# Shaping a minibinder for an Elizabethkingia oxidoreductase

The target was an NAD(P)H-dependent oxidoreductase from Elizabethkingia.

Target sequence: MLRHKNIVFQFPFYWYTMPAILKHWFDLVLEYGFAYGSTGDKLRGKNFIPSFTVGSAENEYKTLGEHHFRIPEFCKNLERTAYYTQMNYIEPFYFHGTSLNAGYTEDEVKNKAKDQAGKLAELLKTLE

Starting binder sequence: MKLLGVYPRKENGIKKRILLYEVNGRKYVFVEREYPNPVMSNLIASTDRDPTEEEVEKMVEEGEKKYDFPYSFSIIEFEN

All structures and outcomes described here come from predictions of the interface, not from measurements.

## The loops flanking the fifth strand

The first variant carried Y71F, which removed the hydroxyl from a binder loop tyrosine that only grazed target P12, Y14, T98 and L100. The change was predicted to be deleterious, and the starting design remained the baseline. The variant could not be placed reliably on the target, and such light contacts do not explain why.

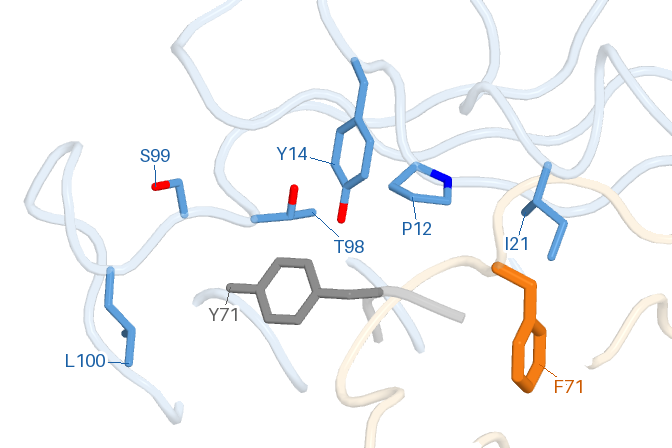
Y71F overlaid on the earlier pose, with the old side chain gray, the new one orange and target residues, including P12, Y14, T98 and L100, blue. The close-ups each come from a single predicted structure, whose polar contacts are dashed; the description keeps to bonds found in a majority of the models.

Next, L43A was paired with N80T. On the binder's fourth strand, L43 had rested against target I21 and W25, while the terminal N80 had hydrogen-bonded to the target backbone at L124 and L127. The modelled interface deteriorated sharply, leaving no dependable binding mode. Alanine may have left a hydrophobic gap, but its effect could not be separated from that of the threonine.

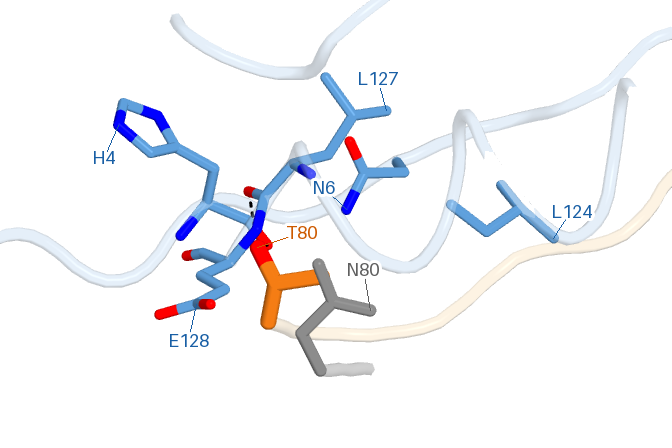
N80T beside target N6, L124, L127 and E128.

E79M replaced a glutamate in the binder's tail that lay against target H4 and hydrogen-bonded to the backbone of target K5. This was predicted to be deleterious, and the binder's position became uncertain. Methionine is a poor hydrogen-bond partner, so the loss of a polar attachment is a plausible cause.

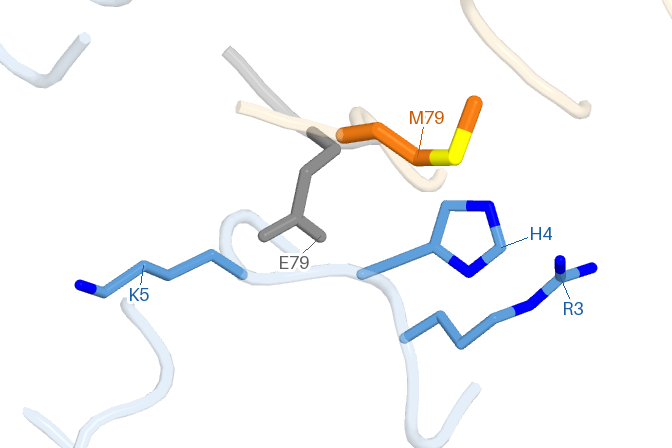
E79M with target R3, H4 and K5.

## The binder's sheet and the patch around target I21

P38Y changed a residue of the binder's fourth strand that had no consistent contact with the target. The modelled interface improved, and this variant became the baseline. Y38 made no lasting contact either, although binder N80 gained a hydrogen bond to target N6. The benefit may have been indirect, since replacing proline restores a backbone NH and can allow a more regular strand.

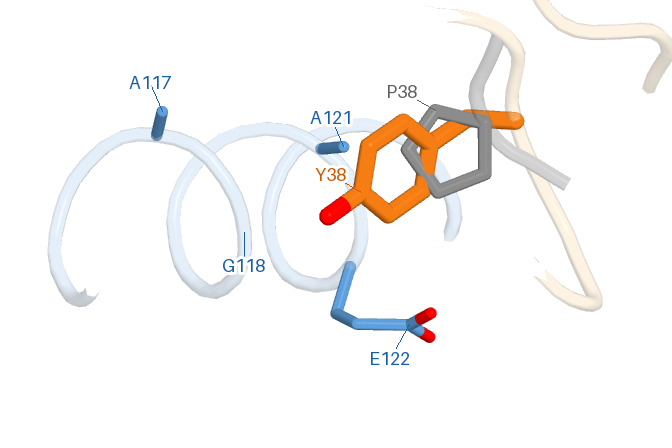
P38Y, with the old binder overlaid on the new pose, near target A117, G118, A121 and E122.

Y28H and S72F were then introduced together. Binder Y28, on the third strand, had leaned on target H24 and L28, whereas binder S72 had only brushed target Q10, F11 and P12. The pair was predicted to be beneficial, and both changes were carried forward.

Binder H28 retained only the contact with target L28, but F72 reached from its loop to target P12, Y14, P19 and I21. Elsewhere, binder F30 gained target V29 and binder F73 lost target W25. A phenyl ring suits a patch of prolines and other hydrophobic side chains, which offers a reason for the gain, though neither change was tested alone.

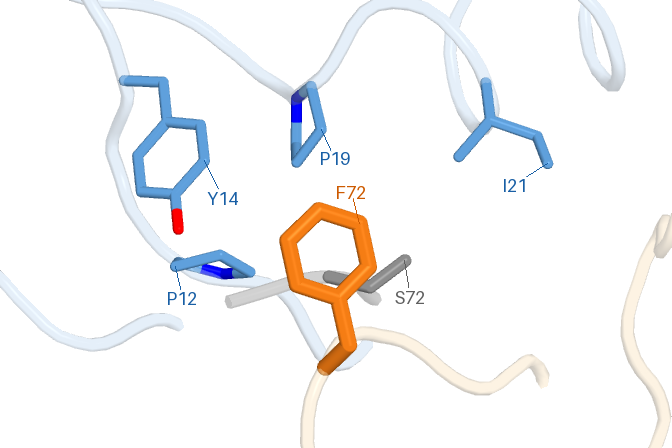
S72F with target P12, Y14, P19 and I21.

L43P put proline into the fourth strand, where the baseline leucine touched target I21, H24, W25 and L28. A large deterioration of the modelled interface followed. Proline reached only I21 and W25 of that target helix, and binder E32 lost a salt bridge to target R3, among other rearrangements. Proline probably covered too little of the helix and may also have distorted the strand.

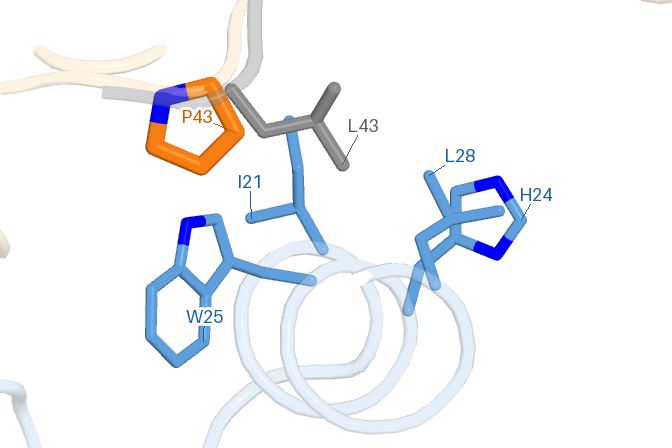
L43P facing target I21, H24, W25 and L28.

Another variant combined N42D, at a fourth-strand position with no regular target partner, and F73M, at a loop position touching target F11, I21 and L22. The modelled interface improved, so both changes entered the baseline.

D42 still had no regular partner, while M73 kept the phenylalanine's contacts and added target P12 and P19. Binder F72 gave up target P19, but binder Y67 gained target Y14 and P19, and binder F69 gained target I21. Flexible methionine may have let these neighbouring side chains settle more closely, although a contribution from D42 cannot be excluded.

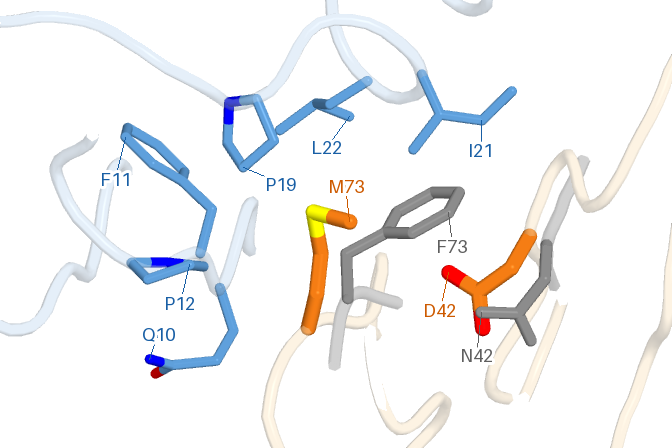
F73M and N42D, shown with target F11, P12, P19, I21 and L22.

## Hydrophobic contacts around target W25 and Y14

I75D placed an acid on the binder's fifth strand, where isoleucine had nestled against target F9, L22 and W25. It was predicted to be strongly deleterious. No credible complex emerged, probably because a carboxylate would have to shed water among nonpolar side chains that offer little compensation.

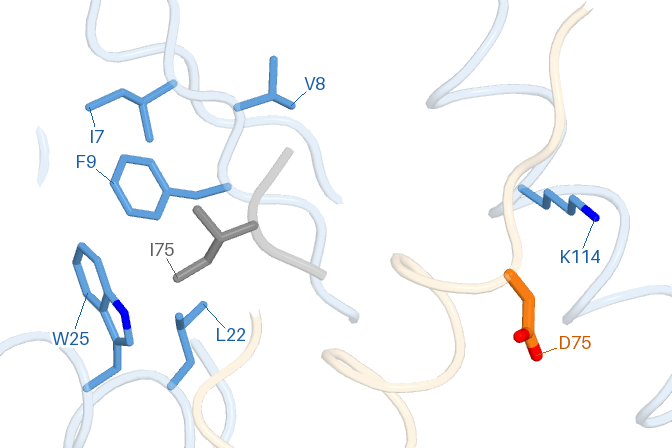
I75D overlaid on the earlier pose, near target F9, L22 and W25.

F30L was tried alongside M73F, which restored the original phenylalanine. Binder F30, on the third strand, had contacted target M1, W25 and V29, and binder M73 had covered target F11, P12, P19, I21 and L22. The modelled interface deteriorated greatly, and the docking became unreliable. Earlier baselines had accommodated F73, which casts suspicion on the smaller leucine at position 30 without isolating it.

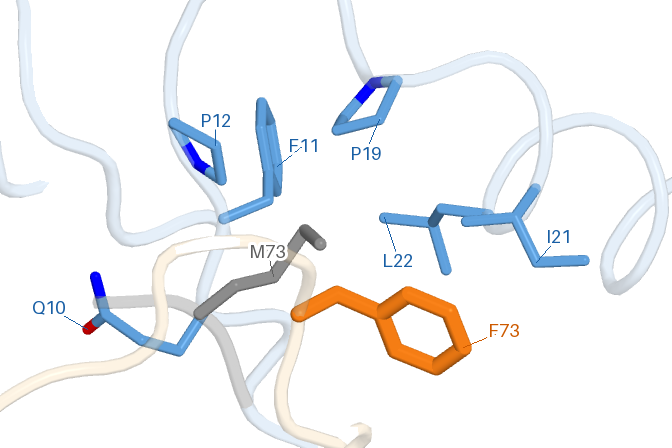
M73F among target F11, P12, P19, I21 and L22.

On its own, F30W enlarged the ring that met target M1, W25 and V29. The prediction was strongly deleterious. W30 found no stable contact, and the binder shifted: its H28 moved from target L28 to I21, and its M1 lost a backbone hydrogen bond to target E31. Together with the leucine variant, this suggested a site fitted to the size and shape of phenylalanine.

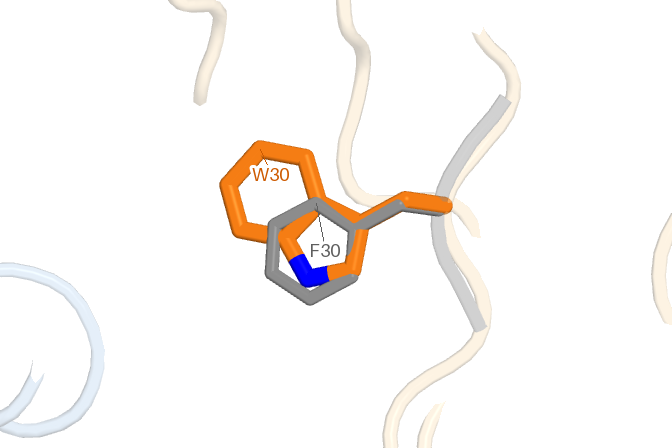
F30W, with the old binder overlaid on the new pose and no target residue near enough to draw.

Y67L and I75S came as a pair. Y67, in the binder's helix, had lain against target Y14, P19 and I21, and binder I75 against target F9, L22 and W25. The modelled interface deteriorated severely, with no trustworthy placement of the binder. Either the missing aromatic ring or the small polar serine at a hydrophobic site could have been responsible.

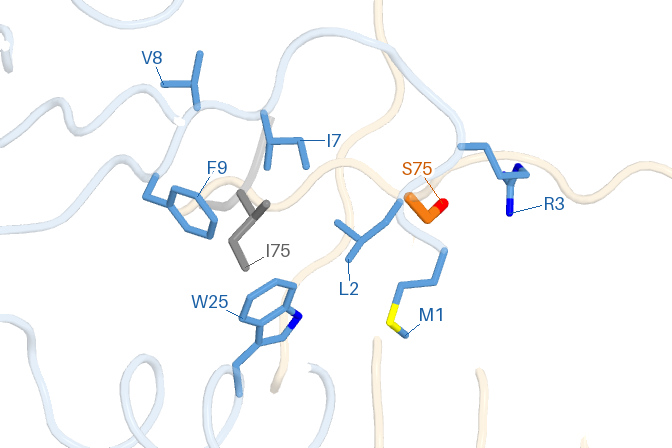
I75S overlaid on the earlier pose, near target I7, V8, F9 and W25.

The next variant joined Y21W to L43I. Binder Y21, on the second strand, had scarcely reached target M1, while binder L43 spanned target I21, H24, W25 and L28. The combination was predicted to be deleterious.

Binder W21 now sat against target M1, but I43 no longer reached target L28. Binder Y38 and S46 gained contacts, whereas binder V39 lost target H4 and binder Y67 lost target Y14 and P19. The bulkier ring or the differently branched isoleucine may have disturbed packing across the interface, outweighing the local gains.

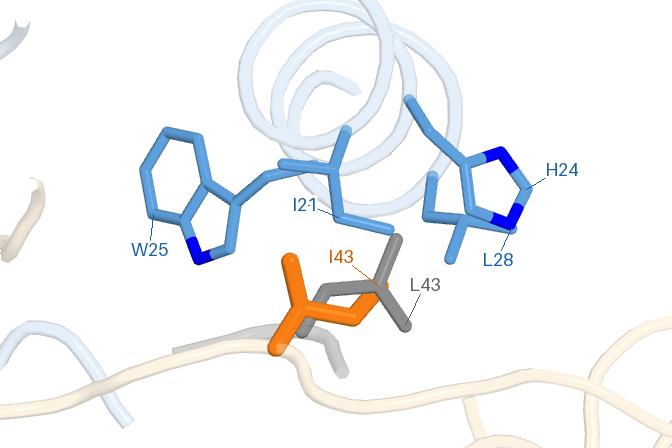
L43I beside target I21, H24, W25 and L28.

Y67I altered only the helix tyrosine that touched target Y14, P19 and I21. Here the modelled interface deteriorated markedly. I67 held no steady contact, and the binder slid into another pose, separating its H28 from target L28 and its F30 from target M1. Isoleucine probably lacked the reach and flat surface of tyrosine, as leucine may have earlier.

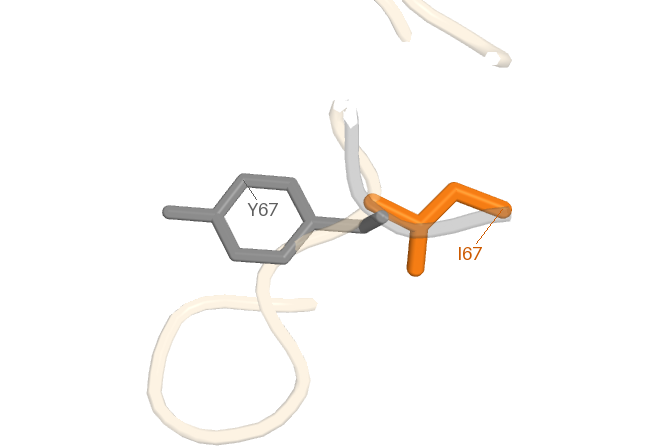
Y67I, with the old binder overlaid on the new pose and no target residue within drawing range.

## The fifth strand and the loop leading into it

N37F changed a binder loop residue with no persistent target contact, and was combined with I76S. Binder I76 had paired its backbone with target V8 and set its side chain against target V8 and A117. This variant was predicted to be highly deleterious and gave no reliable complex. Serine can form the same backbone bond, so any harm it caused more likely reflected lost packing or its lower preference for strands. N37F may also have contributed.

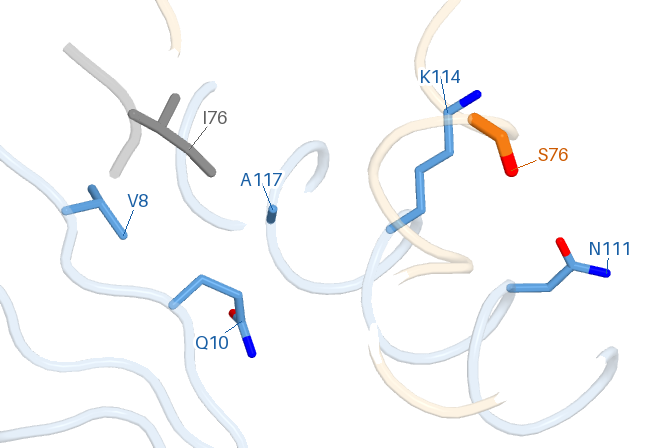
I76S overlaid on the earlier pose, near target V8, Q10, K114 and A117.

L43I returned, now with I75R. The binder's leucine had covered target I21, H24, W25 and L28, and its isoleucine had met target F9, L22 and W25. The modelled interface deteriorated steeply, and the binder could not be positioned with confidence. Since the earlier variant containing L43I had still docked, the long, charged arginine was the likelier main cause.

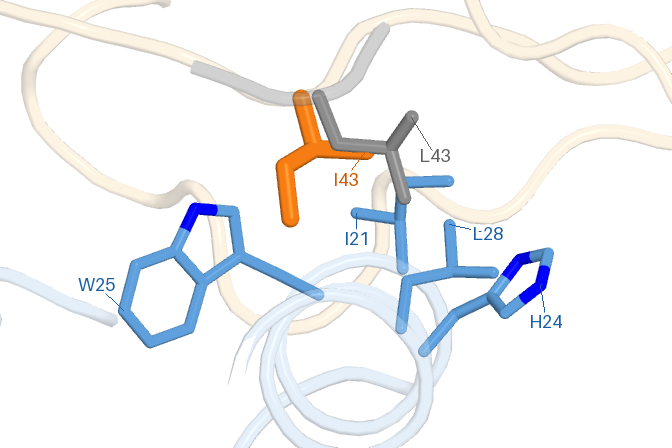
L43I overlaid on the earlier pose, with target I21, H24, W25 and L28.

F72D and I75E introduced two acids, one where the binder touched target P12 and the other where it touched target F9, L22 and W25. Together they were predicted to be strongly deleterious. No convincing pose was found, consistent with charge being unsuited to these nonpolar surfaces, though the share of each change was unresolved.

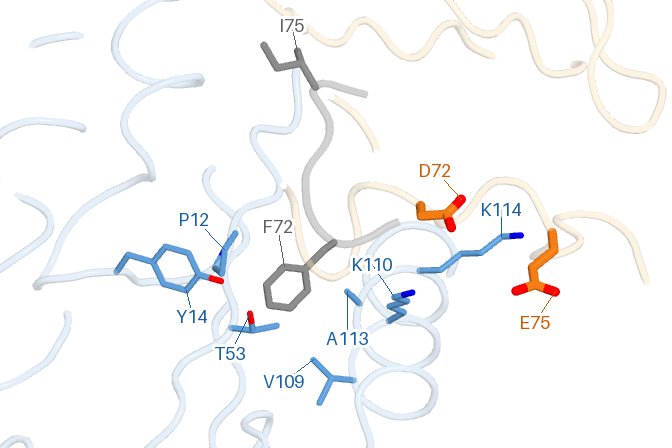
I75E and F72D overlaid on the earlier pose, with target P12, Y14, K110 and K114 among the residues drawn.

D68L replaced a binder loop aspartate that had no sustained contact with the target. The change was predicted to be neutral and was not kept. Binder L68 reached target L100, while binder N80 lost its hydrogen bond to target N6, so the gain and the loss may have offset each other.

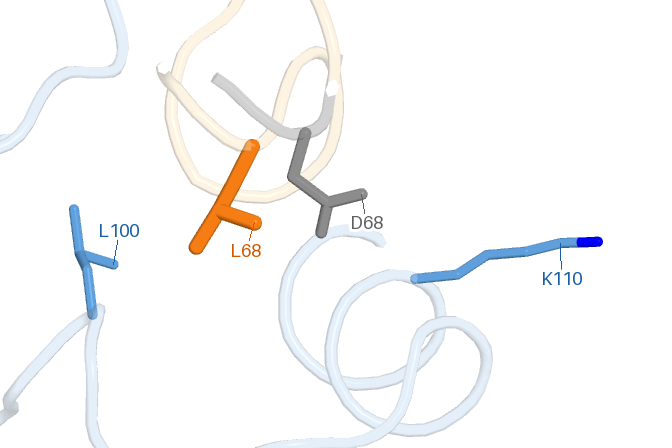
D68L near target L100 and K110.

## The interface as a whole

The best design carried Y28H, P38Y, N42D, S72F and F73M. Its interface was confidently modelled and was predicted to be far better than that of the starting design.

Final binder sequence: MKLLGVYPRKENGIKKRILLYEVNGRKHVFVEREYPNYVMSDLIASTDRDPTEEEVEKMVEEGEKKYDFPYFMSIIEFEN

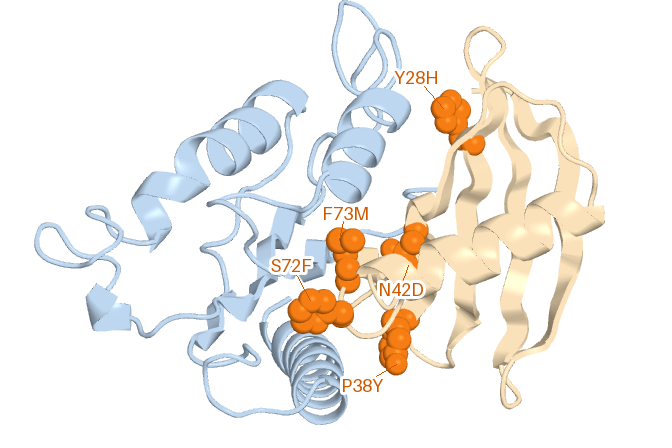
The final complex, with the target pale blue, the binder pale orange and side chains that differ from the start as orange spheres.

The predictions favored a binder whose S74, I76 and F78 paired through their backbones with target Q10, V8 and N6, supported by closely fitted hydrophobic side chains. Around target W25, they preferred phenylalanine at binder position 30, leucine at 43 and isoleucine at 75. Over the patch formed by target P12, Y14, P19 and I21, they favored aromatic residues at binder positions 67 and 72 with a flexible methionine at 73, although the last two each arrived with a second change. The best model also kept a nonpolar side chain at binder position 76 and hydrogen-bonding ones at 77, 79 and 80. Tyrosine was preferred at binder positions 38 and 71, for reasons the contacts left unclear.

The predictions argued against proline at binder position 43, a larger ring at 30 and an aliphatic replacement at 67. Every variant with a polar or charged residue at 75 fared much worse. Extra hydrophobic contact alone was not enough, and the models favored it where it fitted alongside the existing packing.